# A nanobody against a LuxR-family regulator: reading an interface edit by edit

This site sets a mixed chemical problem. Small greasy side chains on the target's helices form a shallow apolar surface, which rewards snug nonpolar contact. Around it lie glutamines, lysines and exposed backbone, which reward hydrogen bonds and complementary charge. A binder has to satisfy both at once.

The target is a LuxR-family transcriptional regulator from Spirosoma, possibly one domain of it; such proteins typically bind DNA through a helix-turn-helix domain. The binder is a nanobody, numbered sequentially along the chain. All structures and outcomes here are computed, not measured.

Target sequence: MQPDLSILSLQQKDIMRLLAKGLTDAAIATRLSLSVAVVLAHKQQMVDKLGLTDMAELTRISANVYL

Starting nanobody: DVQLVESGGGLVQAGGSLRVSCAASGRNFSSMPHGWFRQAPGKEREFVAAIIGSKGNTYYADSVKGRFTISRDSAKNTVYLQMNSLKPEDTAVYYCAALRLYSGSDSSDDVVYFYWGQGTQVTVSS

The two are predicted to dock like this:
């Protein structure tokens, strides 16, 4: 099942790409010059926007989409 | 539109425990990410822990993992940080935080607002 990525913001798509590469939340925060709290907030919104169950599913879907 | 008040700080011996609390007011408080940050003298404010989402998923900085526990009582609009096995390095002002994130579809205009409490001092003596 292909998720609808058009509902994500551009920053959220950047986070999704980095999740697919296996970066930790701290590494994503550093890479994007964001607080870890902001990264976590984005991930929760992405879970909600995509109708996912949890953050682990988000990581799995990110890998499927971008790898 | 969100007010945060910390309490419960104090002086504790190394190896001891302390719980700090953050009372929050405002709408949709339980849907907002909440967290704790701390700032020691001469250092930048650093992330400690967060609790996010309706299921209350928790996240911790490596330096506190296994020792600190964040929790939430949604009926009381209160977030807690239980600090066990305290070390002198944990001495800091602890700040409760909440954030609002506004994001759109295919948009570069995300907006984030942080809300901070006044802080509560935690001092761990050797």
């Amino acid at each position: 099942m292909q998720p609808d990525l058009s509902i994500l913001s551009l920053q959220q798509k950047d986070i999704m790409r980095l999740l697919a590469k296996g970066l930790t939340d701290a590494a994503i925060a550093t890479r994007l010059s964001l607080s870890v709290a902001v990264v976590l907030a984005h991930k929760q919104q992405m879970v909600d926007k995509l109708g996912l169950t949890d953050m682990a599913e988000l990581t799995r879907i990110s890998a499927n989409v971008y790898l | 539109d969100v007010q945060l008040v910390e309490s419960g700080g104090g002086l504790v011996q190394a190896g001891g425990s302390l719980r700090v609390s953050c009372a929050a007011s405002g709408r949709n408080f339980s849907s907002m990410p909440h967290g704790w940050f701390r700032q020691a003298p001469g250092k930048e404010r650093e992330f400690v822990a967060a609790i996010i989402g309706s299921k209350g998923n928790t996240y911790y900085a490596d330096s506190v993992k296994g020792r600190f526990t964040i929790s939430r009582d949604s009926a009381k609009n209160t977030v807690y940080l239980q600090m066990n096995s305290l070390k002198p390095e944990d001495t800091a002002v602890y700040y409760c935080a909440a954030l609002r994130l506004y994001s759109g579809s295919d948009s570069s205009d995300d907006v984030v607002y942080f809300y901070w409490g006044q802080g509560t001092q935690v001092t761990v003596s050797s």

On the target, A37, V38, L40 and A41 supply much of the apolar surface, while Q12, K13, Q45 and K49 are polar or charged. In the starting model, the binder's P33 (CDR1), I52 and Y59 (CDR2), and L99, L101 and F114 (CDR3) cover the greasy part. CDR3 residues S103 to D110 supply most of the polar contacts. Each candidate below is compared with the running best, which at first is this starting design.

## 1. P33F, L101Y, S108Y

This candidate places three aromatic rings, one in CDR1 and two in CDR3. It is predicted to bind worse, so the starting design stays the running best. There, P33 packs on target A41, L101 packs on A41, H42 and Q45, and S108 only grazes L10. The model settles on no reliable arrangement for the new side chains. The added bulk may fit poorly, but the three edits cannot be separated.

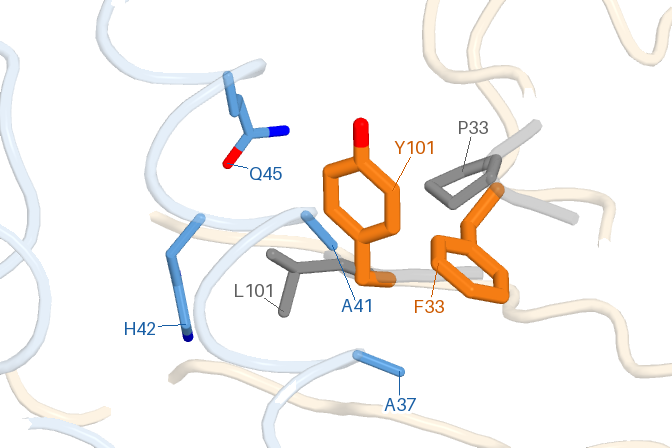
Binder edits P33F and L101Y near target A37, A41, H42 and Q45, with the old side chains gray, the new ones orange and the target's residues blue. Each close-up shows one of several predicted models, with close polar atoms joined by dashes; the text counts only contacts that most of the models share.

## 2. S103P

A single CDR3 edit replaces serine with proline. Predicted binding is sharply reduced, and the running best is unchanged. S103 hydrogen-bonds to target Q12, Q45 and K49. Proline's side chain cannot form hydrogen bonds, which probably matters among such polar neighbors, although the edited complex has no trustworthy modelled pose to confirm it.

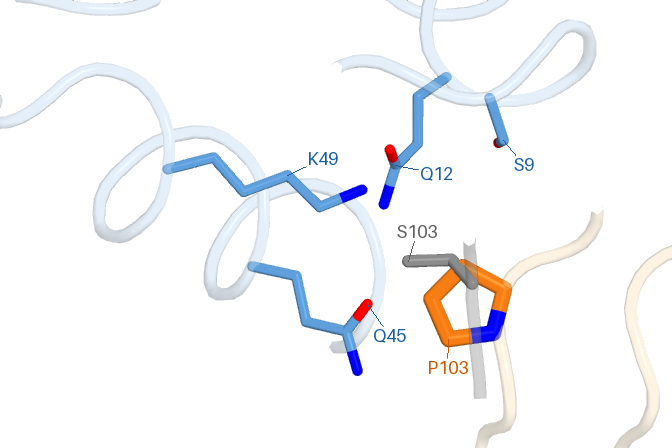
Binder edit S103P near target S9, Q12, Q45 and K49.

## 3. G53S, S103R, F114L

One edit falls in CDR2 and two in CDR3. Together they are predicted to be severely damaging, and none is kept. In the running best, G53 lightly touches target Q44, S103 bonds to Q12, Q45 and K49, and F114 packs on A37 and V38. The new contacts cannot be read with confidence. Arginine's positive charge near K49 may contribute, but the shares of the three edits are unknown.

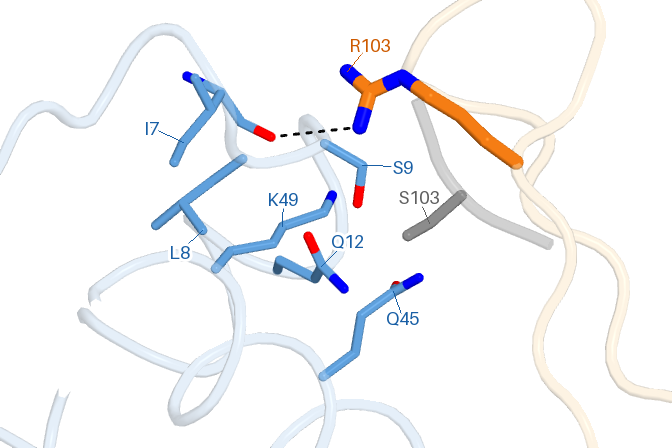
Binder edit S103R near target I7, L8, S9, Q12, Q45 and K49.

## 4. P33S, N57T, S103M

Here CDR1 gains a serine, CDR2 a threonine and CDR3 a methionine. The set is predicted to diminish binding greatly, so the starting design remains the reference. P33 had packed on target A41, N57 had brushed Q44, and S103 had bonded to Q12, Q45 and K49. No dependable pose shows what replaces them. Methionine is a poor substitute for serine's hydrogen bonding, which may be part of the loss.

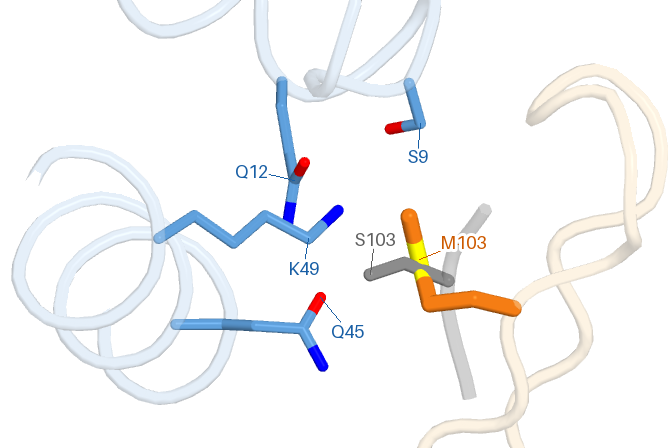
Binder edit S103M near target S9, Q12, Q45 and K49.

## 5. I52M, Y59R, D106T

Two CDR2 residues and one CDR3 residue change. The candidate is predicted to bind far worse and is dropped. I52 packs on target L40 and Q44, and Y59 on L40 and M55. D106 forms a salt bridge with K13, packs on S6, and bonds backbone to backbone with S6 and L8. Threonine has no charge to offer K13, a plausible cost, but the combined edits leave no clear pose and no way to divide the blame.

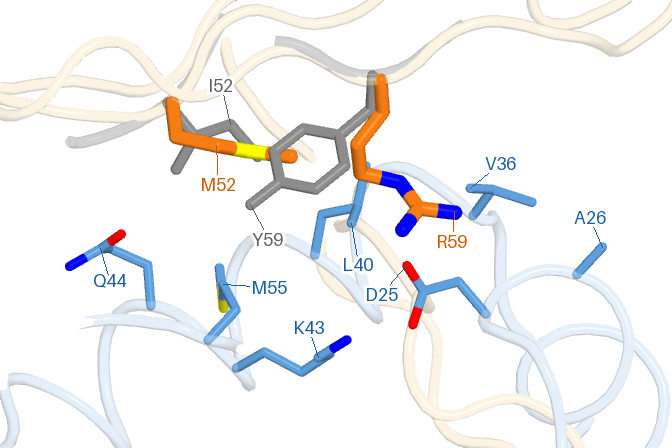
Binder edits I52M and Y59R, laid onto the earlier design's pose, near target V36, L40, Q44 and M55.

## 6. S103P, S105P, D106S

Three neighboring CDR3 positions change, two of them to proline. Predicted binding is again heavily reduced, and the running best stands. S103's bonds to target Q12, Q45 and K49, S105's packing on I7, and D106's salt bridge with K13 are all put at risk. The model is too unsure to show which survive. S103P was already very costly alone, so it may account for much of this result.

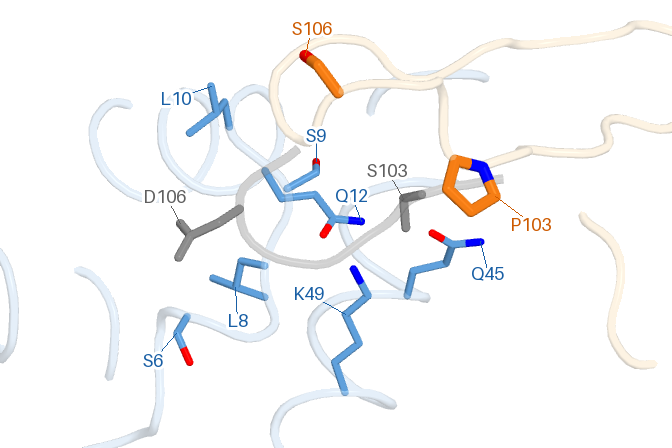
Binder edits S103P and D106S, laid onto the earlier design's pose, near target S6, L8, Q12, Q45 and K49.

## 7. L101I, S103L, F114I

All three CDR3 positions receive branched aliphatic side chains. The candidate is predicted to be severely damaging, and nothing carries forward. L101 packs on target A41, H42 and Q45 and also bonds to Q45 through its backbone; S103 serves Q12, Q45 and K49; F114 covers A37 and V38. The new interface is unresolved. Leucine at 103 cannot hydrogen-bond through its side chain, one likely contributor among three.

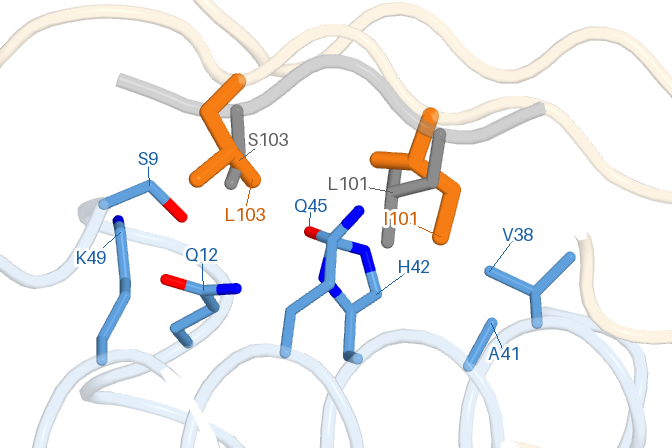
Binder edits L101I and S103L near target V38, A41, H42, Q45 and K49.

## 8. P33L

One CDR1 residue changes from proline to leucine. The edit is predicted to boost binding, and L33 joins the running best. P33 packed only on target A41, whereas L33 packs on A37 and L40. Nearby, the binder's L99 and V112 gain packing on V38, and I52 exchanges L40 for A41. The larger apolar side chain probably suits this greasy surface better.

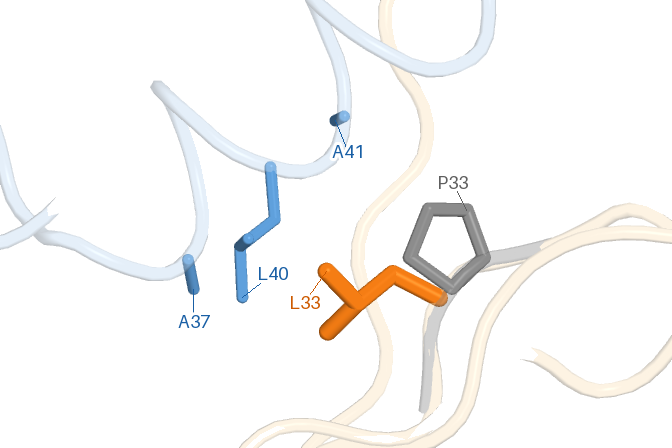
Binder edit P33L near target A37, L40 and A41.

## 9. F114V

This edit trims a CDR3 phenylalanine to valine. It is predicted to bind worse, so F114 is retained. F114 packs on target A37 and V38, while V114 keeps no steady contact. Valine is smaller and lacks the aromatic ring, so the likeliest reason is lost apolar coverage. Here the edit stands alone, and the loss is its own.

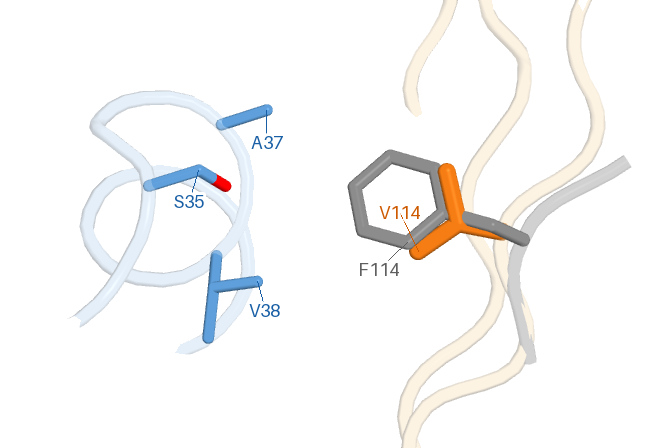
Binder edit F114V near target S35, A37 and V38.

## 10. I52V, S105Y, S108N

CDR2 is trimmed by one carbon, while CDR3 gains a tyrosine and an asparagine. Predicted binding is improved, and all three edits enter the running best. V52 keeps its packing on target Q44 but gives up A41. S105 had packed on I7 and hydrogen-bonded to its backbone; Y105 packs on both I7 and K49. N108, like S108, only skims L10. Tyrosine's broader contact may help, though the edits were not tested apart.

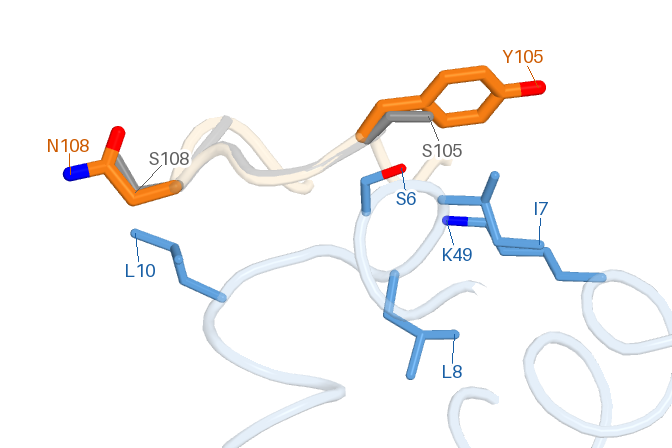
Binder edits S105Y and S108N near target S6, I7, L8, L10 and K49.

## 11. L33I, V52L, Y59V

Three apolar or aromatic contacts in CDR1 and CDR2 are reshaped. The candidate is predicted to diminish binding, and the running best holds. L33 packs on target A37, L40 and A41, but I33 reaches only A41. V59 keeps L40 and loses M55, while L52 makes only light contacts with L40, Q44 and M55. F114 gains packing on S35. Less apolar coverage overall may explain the result.

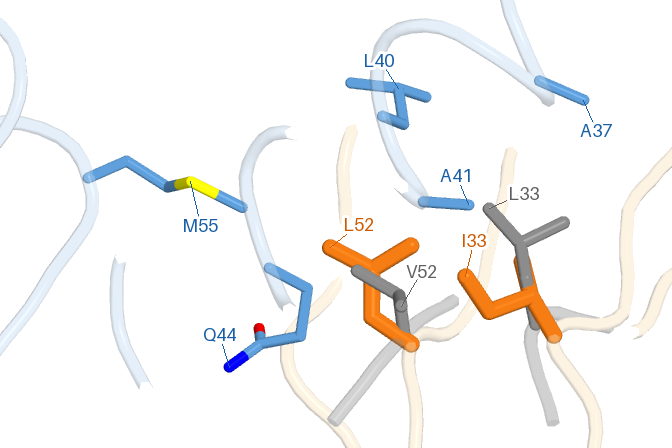
Binder edits L33I and V52L near target A37, L40, A41, Q44 and M55.

## 12. D110I

A CDR3 aspartate becomes isoleucine. The edit is predicted to be severely damaging, so D110 stays. D110 hydrogen-bonds to target S9 and packs on H42; I110 packs on both but cannot make the bond. Elsewhere, L101 loses its backbone bond to Q45, and S103 loses those to Q12 and Q45, while N108 gains one to the backbone of L10. Swapping a charged, polar group for a greasy one probably disfavors this polar edge.

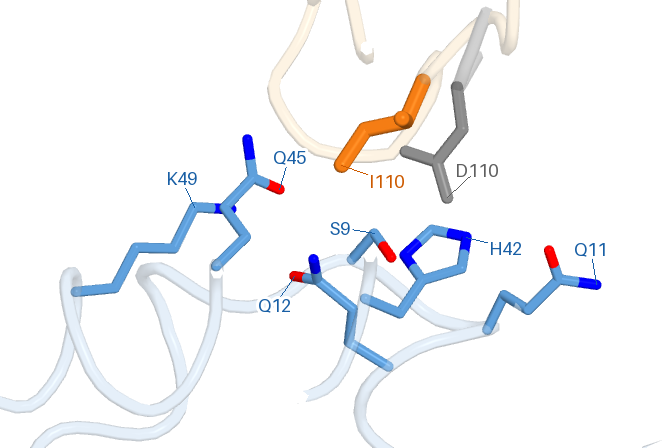
Binder edit D110I near target S9, Q12, H42, Q45 and K49.

## 13. S54P, N57S, Y59H

All three edits lie in CDR2. The set is predicted to be advantageous and becomes the running best. P54 now lightly touches target Q44, and S57 loses the faint contacts N57 had with Q44 and M55. H59 packs on L40 and M55, just as Y59 did. These contacts barely differ, so they do not explain the gain, and no single edit can claim it.

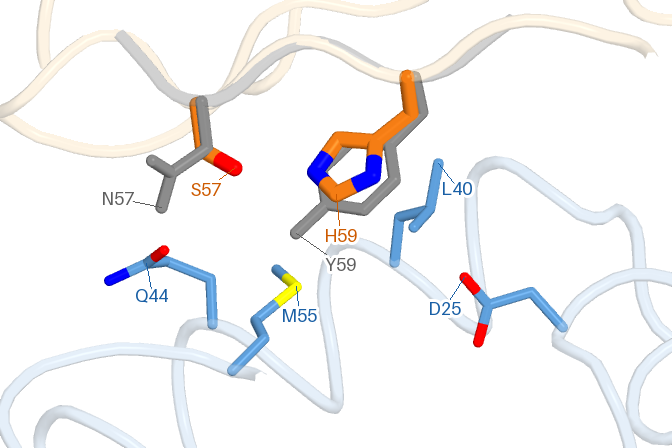
Binder edits N57S and Y59H near target D25, L40, Q44 and M55.

## 14. P54R, L101Y, S107L

One CDR2 edit joins two in CDR3. Predicted binding is greatly reduced, and P54, L101 and S107 remain. P54 grazes target Q44; L101 packs on A41, H42 and Q45 and bonds to Q45 through its backbone; S107 shares a backbone-backbone bond with L10. No reliable pose emerges for the replacements, so the contacts cannot say which edit does the harm.

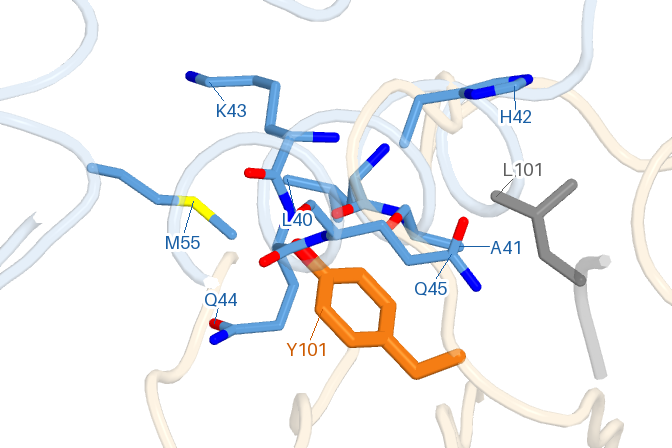
Binder edit L101Y, laid onto the earlier design's pose, near target A41, H42, Q44 and Q45.

## 15. H59F, G104H, S107H

CDR2 receives a phenylalanine and CDR3 two histidines. The candidate is predicted to bind worse, leaving the running best in place. F59 still packs on target L40 and M55, and H107 keeps the backbone bond with L10. G104, however, had backbone bonds to S9 and K49, and H104 only brushes L8 and S9. D106 also loses its backbone bond with S6, and F47 its packing on L40. Adding a side chain at 104 may disturb this stretch.

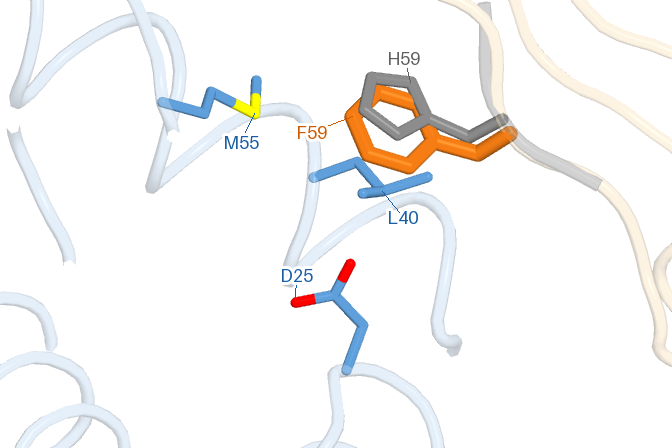
Binder edit H59F near target D25, L40 and M55.

## 16. G53I, G104I, Y105K

Two glycines become isoleucine, and a CDR3 tyrosine becomes lysine. Together they are predicted to be strongly damaging, and all are discarded. I104 merely touches target S9, without G104's backbone bonds to S9 and K49. K105 packs on I7 but not K49, I53 loses its light touch on Q44, and D106 loses its bond with S6. A new salt bridge from the binder's K55 to target D48 does not compensate. Like charges at K105 and K49 may add to the cost.

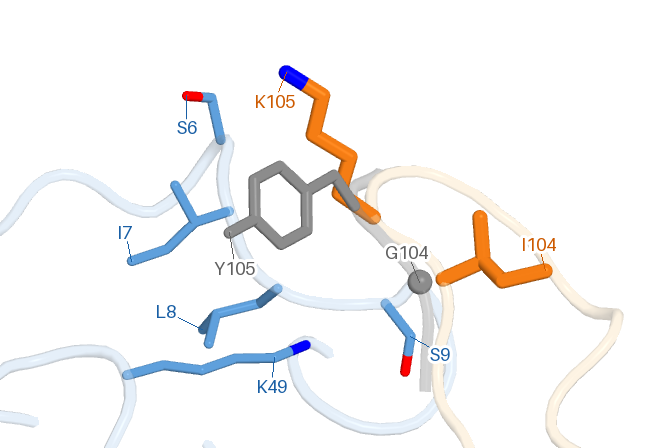
Binder edits G104I and Y105K near target S6, I7, L8, S9 and K49.

## 17. D110I

The edit from candidate 12 returns, now alongside P54, S57 and H59. It is again predicted to diminish binding, though less severely, and D110 is kept. I110 packs on target S9 and H42 without D110's hydrogen bond to S9. L101 loses its backbone bond to Q45, and S103 its bonds to Q12 and K49. The same inference holds: a greasy side chain seems a poor replacement here.

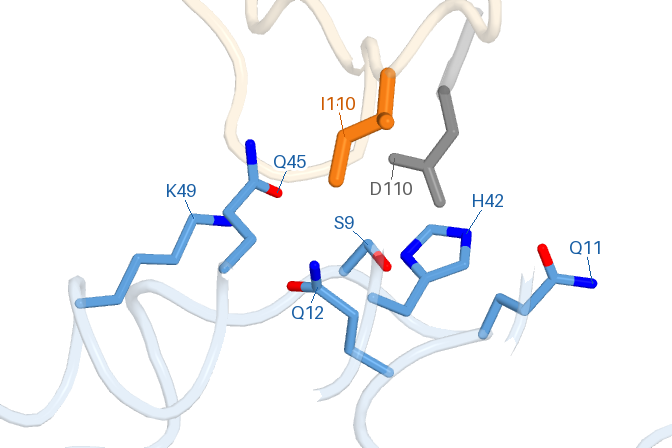
Binder edit D110I, in the later background, near target S9, Q12, H42, Q45 and K49.

## 18. H59Y, Y102R, D106S

One CDR2 residue and two CDR3 residues change. Predicted binding is reduced, and the running best is untouched. Y59 packs on target L40 but not M55, and R102 loses a faint contact with Q45. S106 keeps the backbone bonds with S6 and L8 and hydrogen-bonds to K13, but the salt bridge is gone. Losing that charge pairing is a reasonable suspect, not an isolated cause.

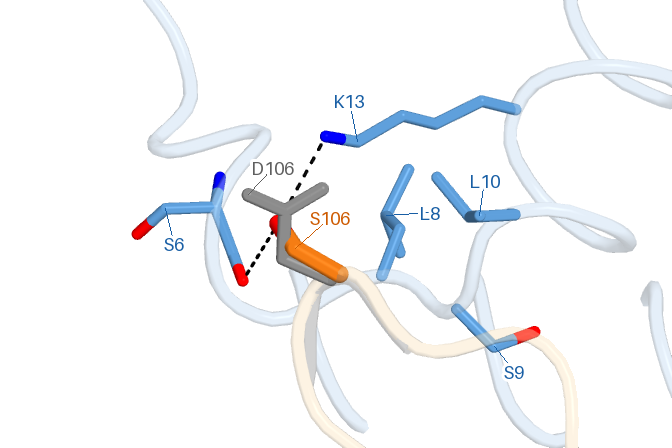
Binder edit D106S near target S6, L8, S9, L10 and K13.

## 19. S103G, Y105E, D106F

Three CDR3 positions change together. The candidate is predicted to be severely damaging, and the running best is retained. S103 bonds to target Q12, Q45 and K49, Y105 packs on I7 and K49, and D106 pairs with K13. The replacements have no dependable pose. Glycine has no side chain to hydrogen-bond and phenylalanine no charge for K13, so both may contribute.

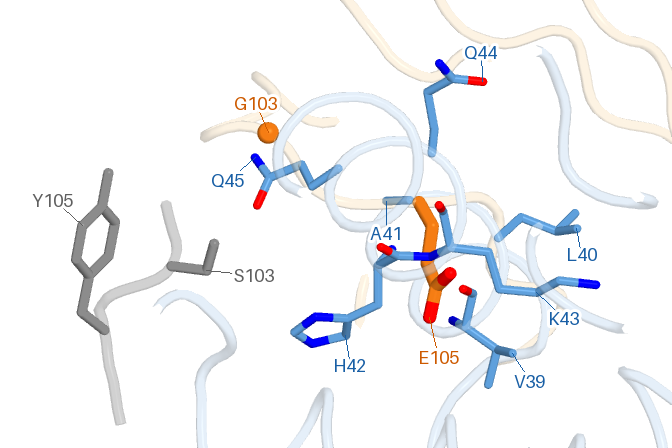
Binder edits S103G and Y105E, laid onto the earlier design's pose, near target A41, H42, Q44 and Q45.

## The design that results

The overall best is candidate 13, which carries P33L, I52V, S54P, N57S, Y59H, S105Y and S108N. It is predicted to bind far better than the starting design, with a confidently modelled interface.

Final nanobody: DVQLVESGGGLVQAGGSLRVSCAASGRNFSSMLHGWFRQAPGKEREFVAAIVGPKGSTHYADSVKGRFTISRDSAKNTVYLQMNSLKPEDTAVYYCAALRLYSGYDSNDDVVYFYWGQGTQVTVSS

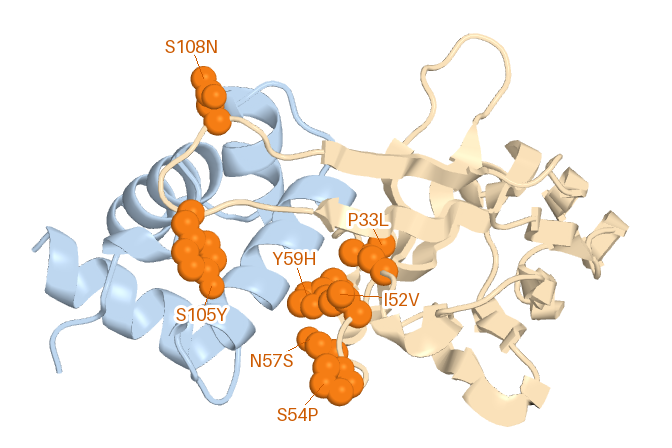
The whole final complex, with the target pale blue, the binder pale orange and the side chains that differ from the start shown as orange spheres.

## What this target wants from a binder

For the greasy patch, the predictions favor apolar side chains of the right shape. Leucine at 33 has the clearest support, since it helped alone; phenylalanine, serine and isoleucine there appeared only in losing sets. Phenylalanine at 114 is also favored: valine alone was worse, and leucine and isoleucine fell in losing sets. Leucine at 101 is best left alone, though its replacements were never isolated. Valine at 52 and histidine at 59 each arrived within a winning set, so their own value is uncertain.

For the polar rim, the predictions favor a small hydrogen-bonding serine at 103, where proline alone was very costly and every other replacement sat in a losing set. Aspartate at 110 is supported by two separate losses to isoleucine. Aspartate at 106, facing K13, and glycine at 104, bonding through its backbone, look worth keeping, on bundled evidence only. Tyrosine at 105 spans I7 and K49, but its benefit was not isolated either.

The edits to avoid, then, are those that put greasy side chains on the polar rim, shrink the apolar contacts at 33 or 114, or remove the negative charge facing K13.